# Substitutions in a nanobody against a DUF1905 protein

The target is the DUF1905 domain-containing protein from Archaeoglobus fulgidus.

Target sequence: MKIVKPGRIWYKRTKKGELIPEKLLVDLPRTLSGKYSSVHAEIVYHGGSLLREGTVWNEKTAEVYIPVSIAKEMPGDEVEAEIQANGGELKVRFVVR

Starting nanobody, numbered sequentially along the chain: QVQLQESGGGLVQAGGSLRLSCAASGSISRILQMGWYRQAPGKQRELVAVIAGSSTYDADSVKGRFTISRDNAKNTVYLQMDSLRPEDTAVYYCNALIRRGGAQEYWGQGTQVTVSS

Structure prediction before any mutation:
């Protein structure tokens, strides 16, 4: 099962007071809510892609932290999330434009 | 130009409630994140609550008592403040991160909340 939804960027304030991308998020469809605690995420952006393990919090939101090394290299703020669930495994491919 | 206009502050007795509003206006392409900060006399400004999309965060000091929410049609964020304590006394500032080519941060002028014992 593959579902495409808008995702979003969550910003954190650095010690110097700057807001930078911290996490990528997507709300899971109700059919997947409460079924997973973790997610295998792929972060795709203009500078490349990478794989990271993320979490599902509040039973409904899949999230993955963005490495500090690439946070400032992500020029876009439009996020598409491709959600795939295969029994015991949840995968999300976050495309940041 | 983007402007943030806060309202709803005032004087309230401990245990009471207030609802703060912050409306964003002007040339807005997309609001990425909005939030509330507060600054008490002699203290550093601190984060109170943040909302982005359907996701929220509340600071531990206000968790369970304050609720951030939004009305996307009006570009407005709210802070419902219940069970107010004297230590919640501060100037409350609206903050927004807004897309204008790149992400740009805006602040309101602040609204005073005073909680009497």
């Amino acid at each position: 099962m593959k579902i495409v939804k808008p995702g979003r960027i969550w910003y954190k304030r650095t010690k110097k007071g700057e807001l930078i991308p911290e996490k990528l998020l997507v709300d899971l469809p109700r059919t997947l809510s409460g079924k997973y605690s973790s997610v295998h995420a792929e972060i795709v952006y203009h500078g490349g892609s990478l794989l990271r393990e993320g979490t599902v919090w509040n039973e409904k939101t899949a999230e993955v932290y963005i490495p500090v090394s690439i946070a400032k290299e992500m020029p876009g703020d439009e996020v598409e999330a491709e959600i795939q669930a295969n029994g015991g495994e949840l995968k999300v491919r976050f495309v940041v434009r | 130009q983007v402007q943030l206009q806060e309202s709803g502050g005032g004087l309230v007795q401990a245990g009471g409630s207030l609802r703060l509003s912050c409306a964003a206006s002007g040339s807005i392409s997309r609001i990425l994140q909005m939030g509330w900060y507060r600054q008490a006399p002699g203290k550093q400004r601190e984060l109170v609550a943040v909302i982005a999309g359907s996701s929220t965060y509340d600071a531990d000091s206000v968790k369970g008592r304050f609720t951030i929410s939004r009305d996307n049609a009006k570009n407005t964020v709210y802070l419902q403040m219940d069970s107010l304590r004297p230590e919640d006394t501060a100037v409350y500032y609206c903050n927004a991160l807004i897309r204008r080519g790149g992400a740009q941060e805006y602040w309101g002028q602040g609204t005073q909340v005073t909680v009497s014992s």

Every structure and effect described here is a computed prediction, not a measurement.

## Step 1: N95→M + L97→P

In the binder's CDR3, N95→M + L97→P is predicted to diminish binding sharply. N95 only grazes target R13 and L19, whereas L97 rests against target Y11 and L19. The variant cannot be placed reliably on the target. Proline may remove that packing and distort the backbone, but its effect is not separated from methionine's.

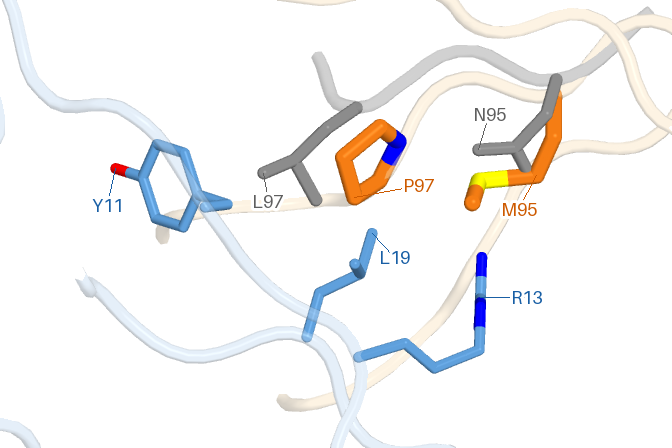
N95→M + L97→P overlaid on the earlier pose, with old side chains gray, new ones orange, and target Y11, R13 and L19 blue. In every panel, a dashed line is a polar contact in that particular model; only those that persist from model to model count as bonds in the text.

## Step 2: Y57→I + R99→L

Predicted binding falls steeply with Y57→I + R99→L. In the starting binder, Y57 of CDR2 lies against target W10, and R99 of CDR3 forms a salt bridge with target D77. Leucine offers a carboxylate no polar partner, a possible cause, though the variant's pose is uncertain and neither substitution is tested alone.

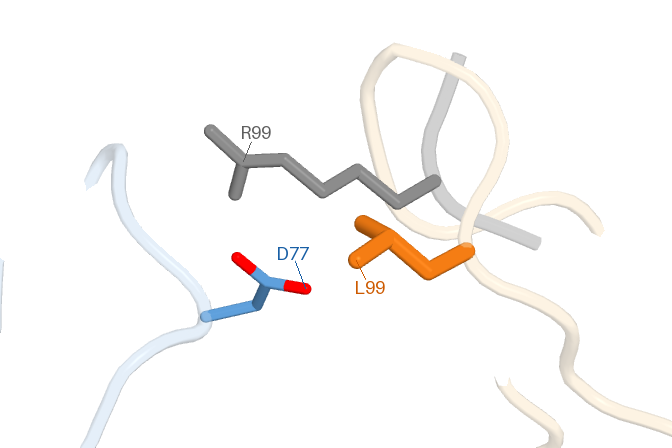
R99→L beside target D77.

## Step 3: S54→G + S55→L

The CDR2 pair S54→G + S55→L is expected to diminish binding greatly. Both serines hydrogen-bond to target R8; S54 also bonds to target D27, and S55 touches target W10. Losing both hydroxyls may explain why no dependable complex emerges.

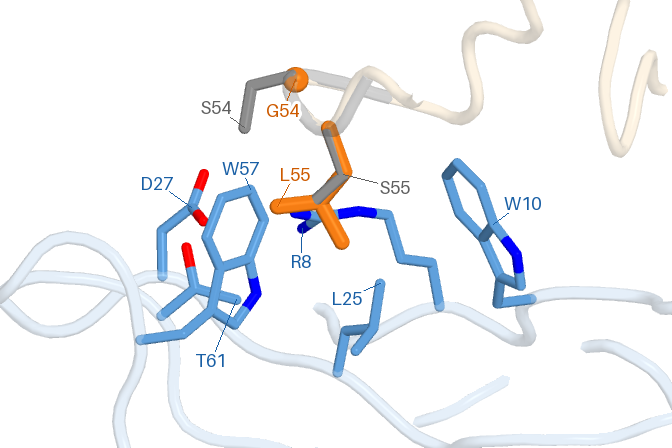
S54→G + S55→L overlaid on the earlier pose near target R8, W10 and D27.

## Step 4: A52→L + S54→G

A52→L + S54→G brings a large predicted loss of binding. A52, in CDR2, sits against target W10 while its backbone hydrogen-bonds to target R8. Leucine might crowd this close approach, and glycine removes the neighbouring S54 hydroxyl. With the new pose unresolved, either could be responsible.

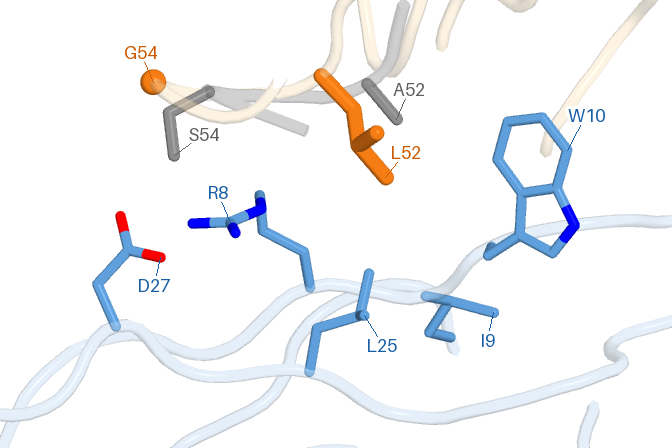
A52→L + S54→G near target R8, W10 and D27.

## Step 5: S55→V

On its own, S55→V is predicted to diminish binding severely. Valine cannot reproduce serine's side-chain hydrogen bond to target R8, and it branches close to the backbone beside target W10. The variant has no reliable placement, suggesting that polarity or shape matters here.

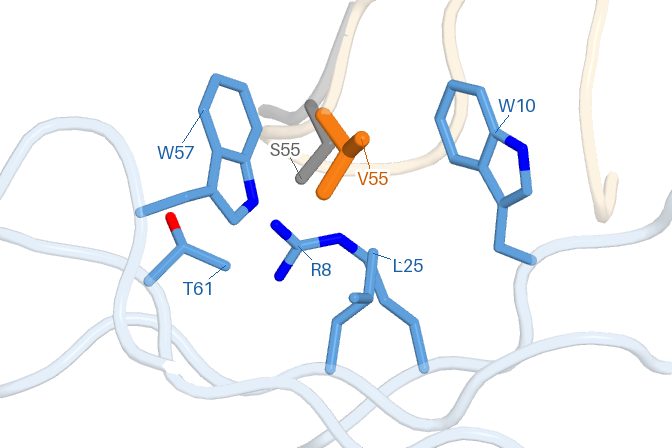
S55→V overlaid on the earlier pose near target R8, W10 and L25.

## Step 6: G53→L

G53→L is predicted to boost binding, and the variant becomes the running best. Glycine at this CDR2 position scarcely reaches target R8, but leucine nestles against target G7, R8, L25 and V26, plausibly burying surface that was left uncovered.

Elsewhere, binder S54 gains a backbone hydrogen bond to target D27, and binder R30 settles against target R8 despite their like charges. Binder L32 loses contact with target Y11.

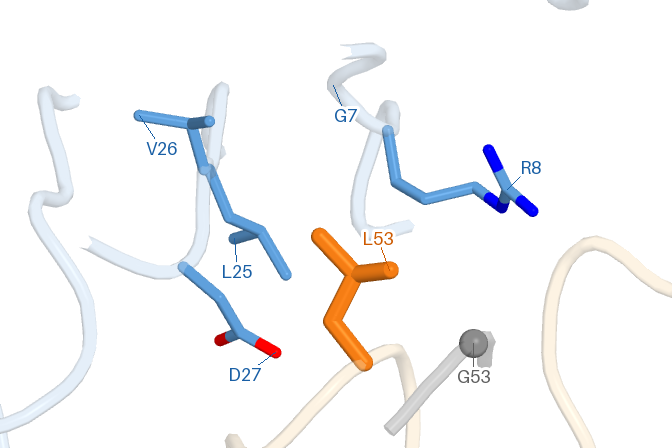
G53→L among target G7, R8, L25, V26 and D27.

## Step 7: E105→Q

Modelled binding drops sharply with E105→Q. This CDR3 glutamate forms a salt bridge with target R13 and leans on target L19. Glutamine is similar in size but neutral, so the failure to find a convincing pose points to a need for the charge.

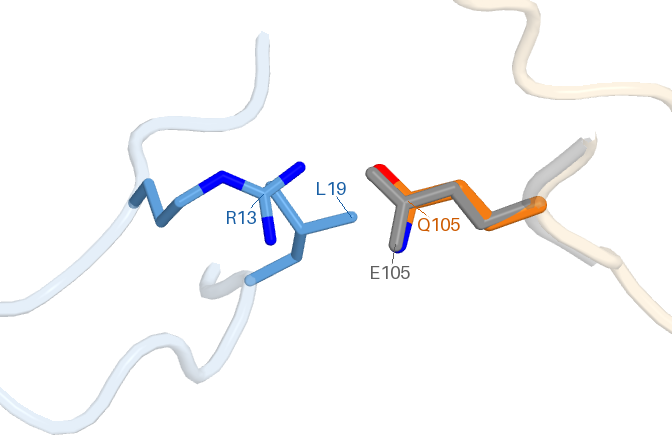
E105→Q overlaid on the earlier pose beside target R13 and L19.

## Step 8: S55→D

S55→D is predicted to diminish binding greatly. In the running best, S55 touches target W10 and now hydrogen-bonds to target E63. Aspartate would put a negative charge beside that carboxylate. Repulsion is a reasonable inference, although the variant's geometry is uncertain.

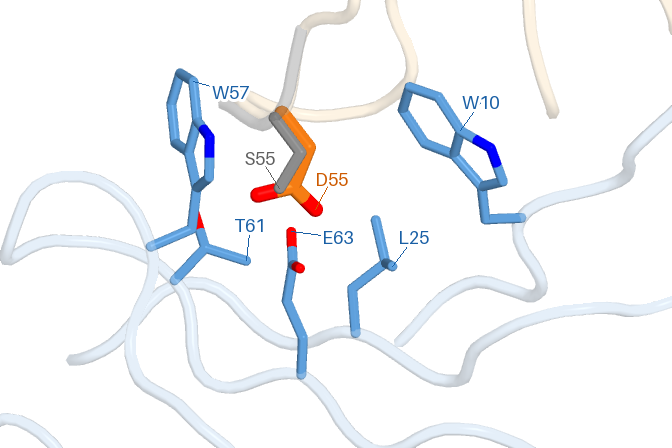
S55→D overlaid on the earlier pose near target W10 and E63.

## Step 9: S55→H + T56→Y

A large boost in predicted binding follows S55→H + T56→Y, and both substitutions join L53 in the running best. H55 keeps serine's contact with target W10 and its hydrogen bond to target E63, adding packing against target L25 and W57 and a hydrogen bond to target K23. Binder Y56 lies against target W57, as threonine did.

Histidine combines a flat ring with hydrogen-bond donor and acceptor atoms, which may suit this partly aromatic, partly charged patch better than valine or aspartate. The new partners all belong to H55, but tyrosine's broader surface could share the credit.

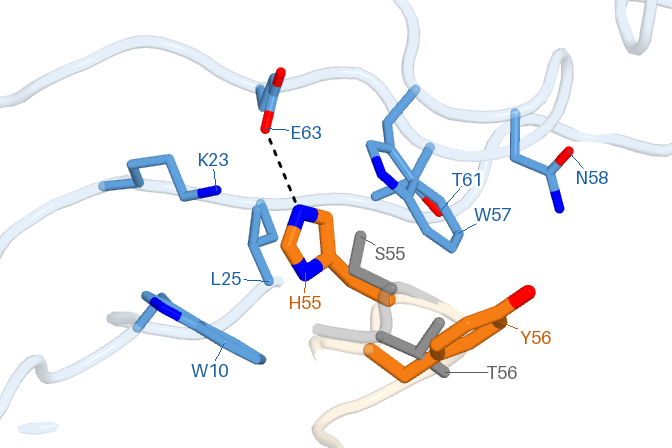
S55→H + T56→Y among target W10, K23, L25, W57 and E63.

## Step 10: R30→Q + Q33→I

In CDR1, R30→Q + Q33→I is predicted to diminish binding steeply. R30 lies against the like-charged target R8 but also forms a salt bridge with target E78, while Q33 hydrogen-bonds to the backbone of target Y11. No trustworthy pose results, perhaps because losing those polar links outweighs any relief from repulsion.

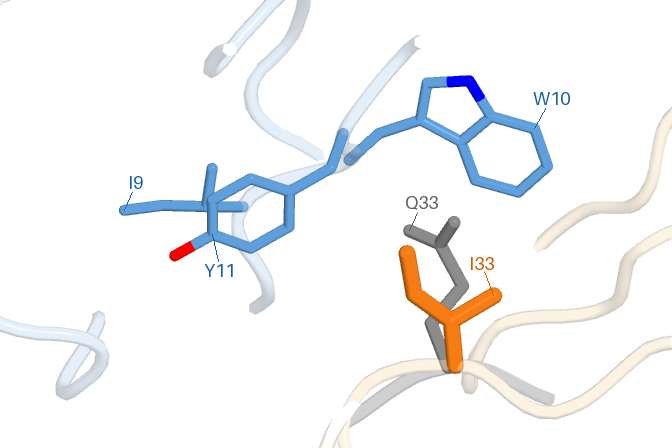
Q33→I overlaid on the earlier pose near target I9, W10 and Y11.

## Step 11: L32→R + L53→F

L32→R + L53→F leaves expected binding far weaker. In CDR1, L32 rests on target D77; arginine instead forms salt bridges with target D77 and E78. It also presses against the positive target R8, with a backbone hydrogen bond. Binder R30 loses its contacts with target R8 and E78, and F53 trades target L25 and V26 for D27.

Binder Q33 gains contact with target W10, and binder R99 bonds to the backbone of target M74 and P75. These additions apparently cannot offset the lost R30 contacts or the lost leucine packing.

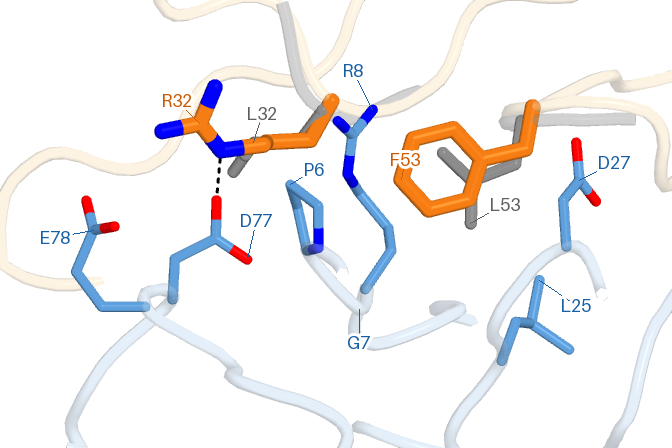
L32→R + L53→F near target R8, L25, D27, D77 and E78.

## Step 12: G102→R

G102→R leaves predicted binding essentially unchanged and is not kept. Like glycine, arginine at this CDR3 position only brushes target D77, so its charge seems to go unused. Binder L53 gains contact with target D27, while binder A103 loses contact with target Y11.

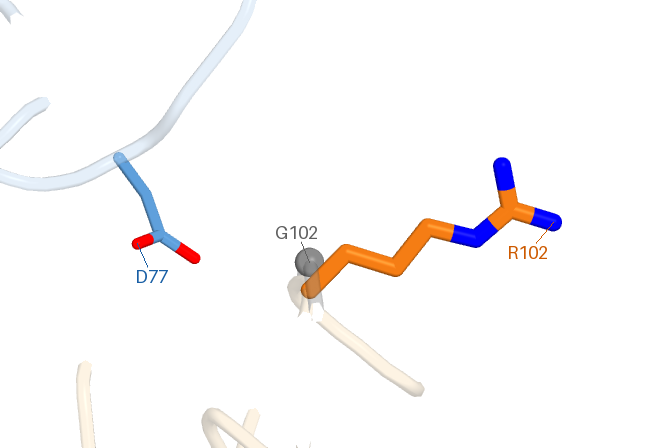
G102→R near target D77.

## Step 13: L32→E

Binding is predicted to diminish with L32→E. Glutamate exchanges leucine's packing against target D77 for a hydrogen bond to the backbone of target I9. Binder R99 gains contacts with target G76 but loses a salt bridge it has by now formed with target E78. An extra negative charge may be unwelcome beside this acidic patch.

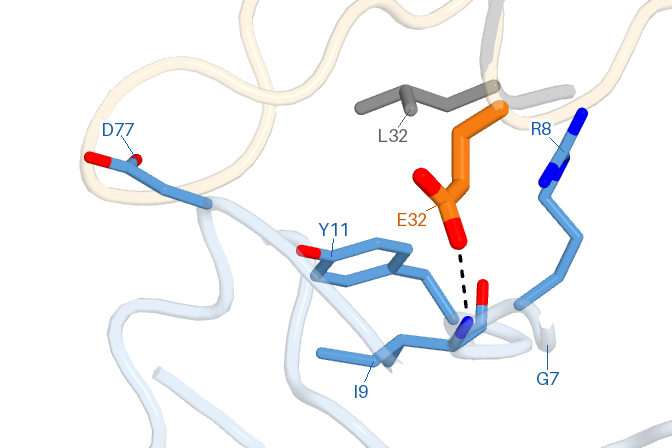
L32→E near target R8, I9 and D77.

## Step 14: L53→Y

L53→Y greatly diminishes computed binding. Of leucine's target partners, G7, R8, L25 and V26, tyrosine retains only R8. Binder S54 also loses its backbone hydrogen bond to target D27, and binder R30 its packing against target R8. The rigid ring appears to fit poorly and unsettle its neighbours.

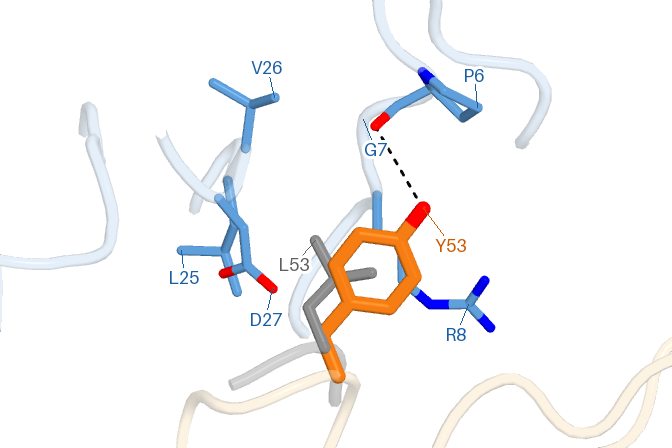
L53→Y near target G7, R8, L25, V26 and D27.

## Step 15: Y57→I + R99→S

Y57→I + R99→S is predicted to boost binding, and both are carried forward. I57 preserves the contact with target W10. S99 replaces arginine's salt bridges to target D77 and E78 with a hydrogen bond to D77. Binder I31 gains a backbone hydrogen bond to target R8, binder L53 reaches target D27, and binder H55 packs against target K23 while losing its bond to target E63.

The contacts do not clearly explain the gain, though smaller side chains may let the loops settle differently. Y57→I also appeared in step 2, so the contrast hints that position 99 needs polarity, but the surrounding design has changed too.

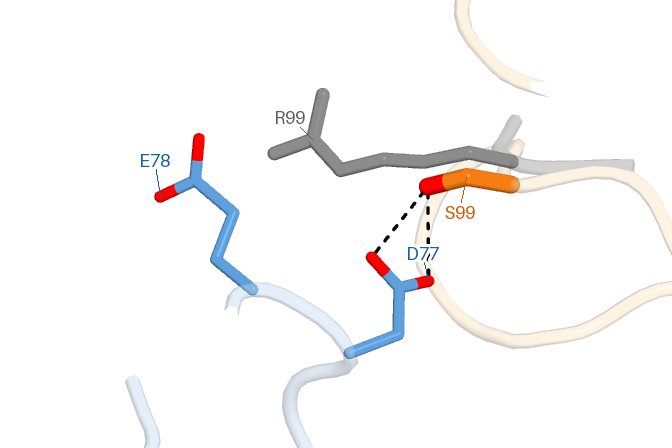
R99→S beside target D77 and E78.

## Step 16: E105→Y

With E105→Y, predicted binding falls drastically. Tyrosine might still cover target L19, but it cannot form glutamate's salt bridge with target R13. As with glutamine, the complex is left undefined, strengthening the case for a negative charge here.

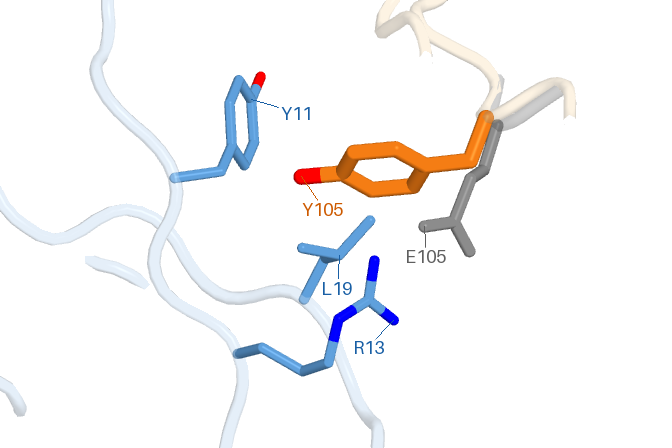
E105→Y overlaid on the earlier pose near target Y11, R13 and L19.

## Step 17: L53→Y

Applied to the updated running best, L53→Y is again predicted to diminish binding sharply. This time tyrosine keeps leucine's contacts with target R8, L25, V26 and D27, reaches target T61, and hydrogen-bonds to the backbone of target P6. Binder S54, however, exchanges its bonds to target D27 for backbone bonds to target N58 and T61. Both tyrosine variants disturb the link from binder S54 to target D27, which may matter more than the added contacts.

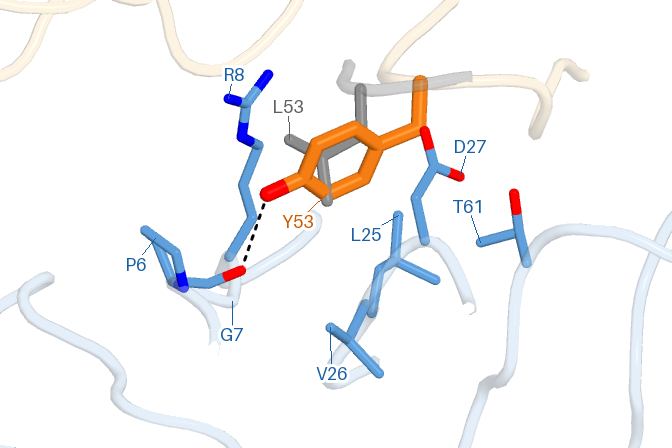
L53→Y near target P6, R8, L25, D27 and T61.

## The resulting design

The overall best carries G53→L + S55→H + T56→Y + Y57→I + R99→S. It has a confidently modelled interface and is predicted to bind far better than the starting nanobody.

Final sequence: QVQLQESGGGLVQAGGSLRLSCAASGSISRILQMGWYRQAPGKQRELVAVIALSHYIDADSVKGRFTISRDNAKNTVYLQMDSLRPEDTAVYYCNALISRGGAQEYWGQGTQVTVSS

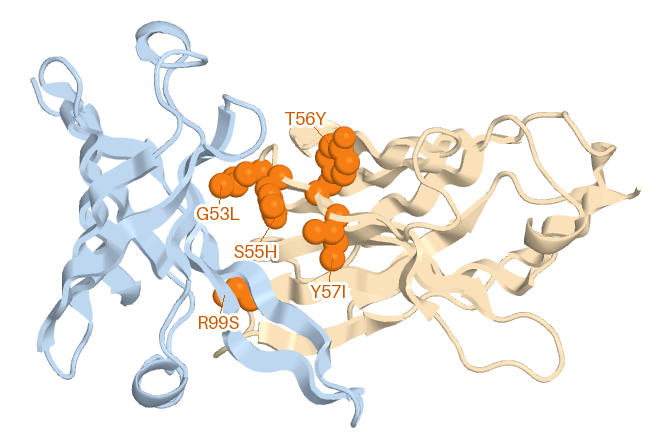
The final complex, with the target pale blue, the binder pale orange, and side chains that differ from the start as orange spheres.

## What this target wants from a binder

The predictions favor a closely fitted CDR2. Leucine at binder position 53 covers target R8, L25 and V26 while letting S54 hydrogen-bond to target D27. Histidine at 55, paired with tyrosine at 56, suits the surface around target W10, K23 and W57. Binder V50, A52 and I57 supply further nonpolar contact with target W10.

Outside CDR2, they favor glutamate at binder position 105 opposite target R13, and leucine at 32 beside target D77. Serine at 99 is favored together with I57. Keeping binder R30, Q33 and L97 also looks prudent, although each was changed only as part of a pair.

The predictions argue against aromatic rings at 53, aliphatic or acidic residues at 55, charges at 32 and neutral replacements at 105. Added contacts offer no assurance of better predicted binding when they displace those that neighbouring residues already make.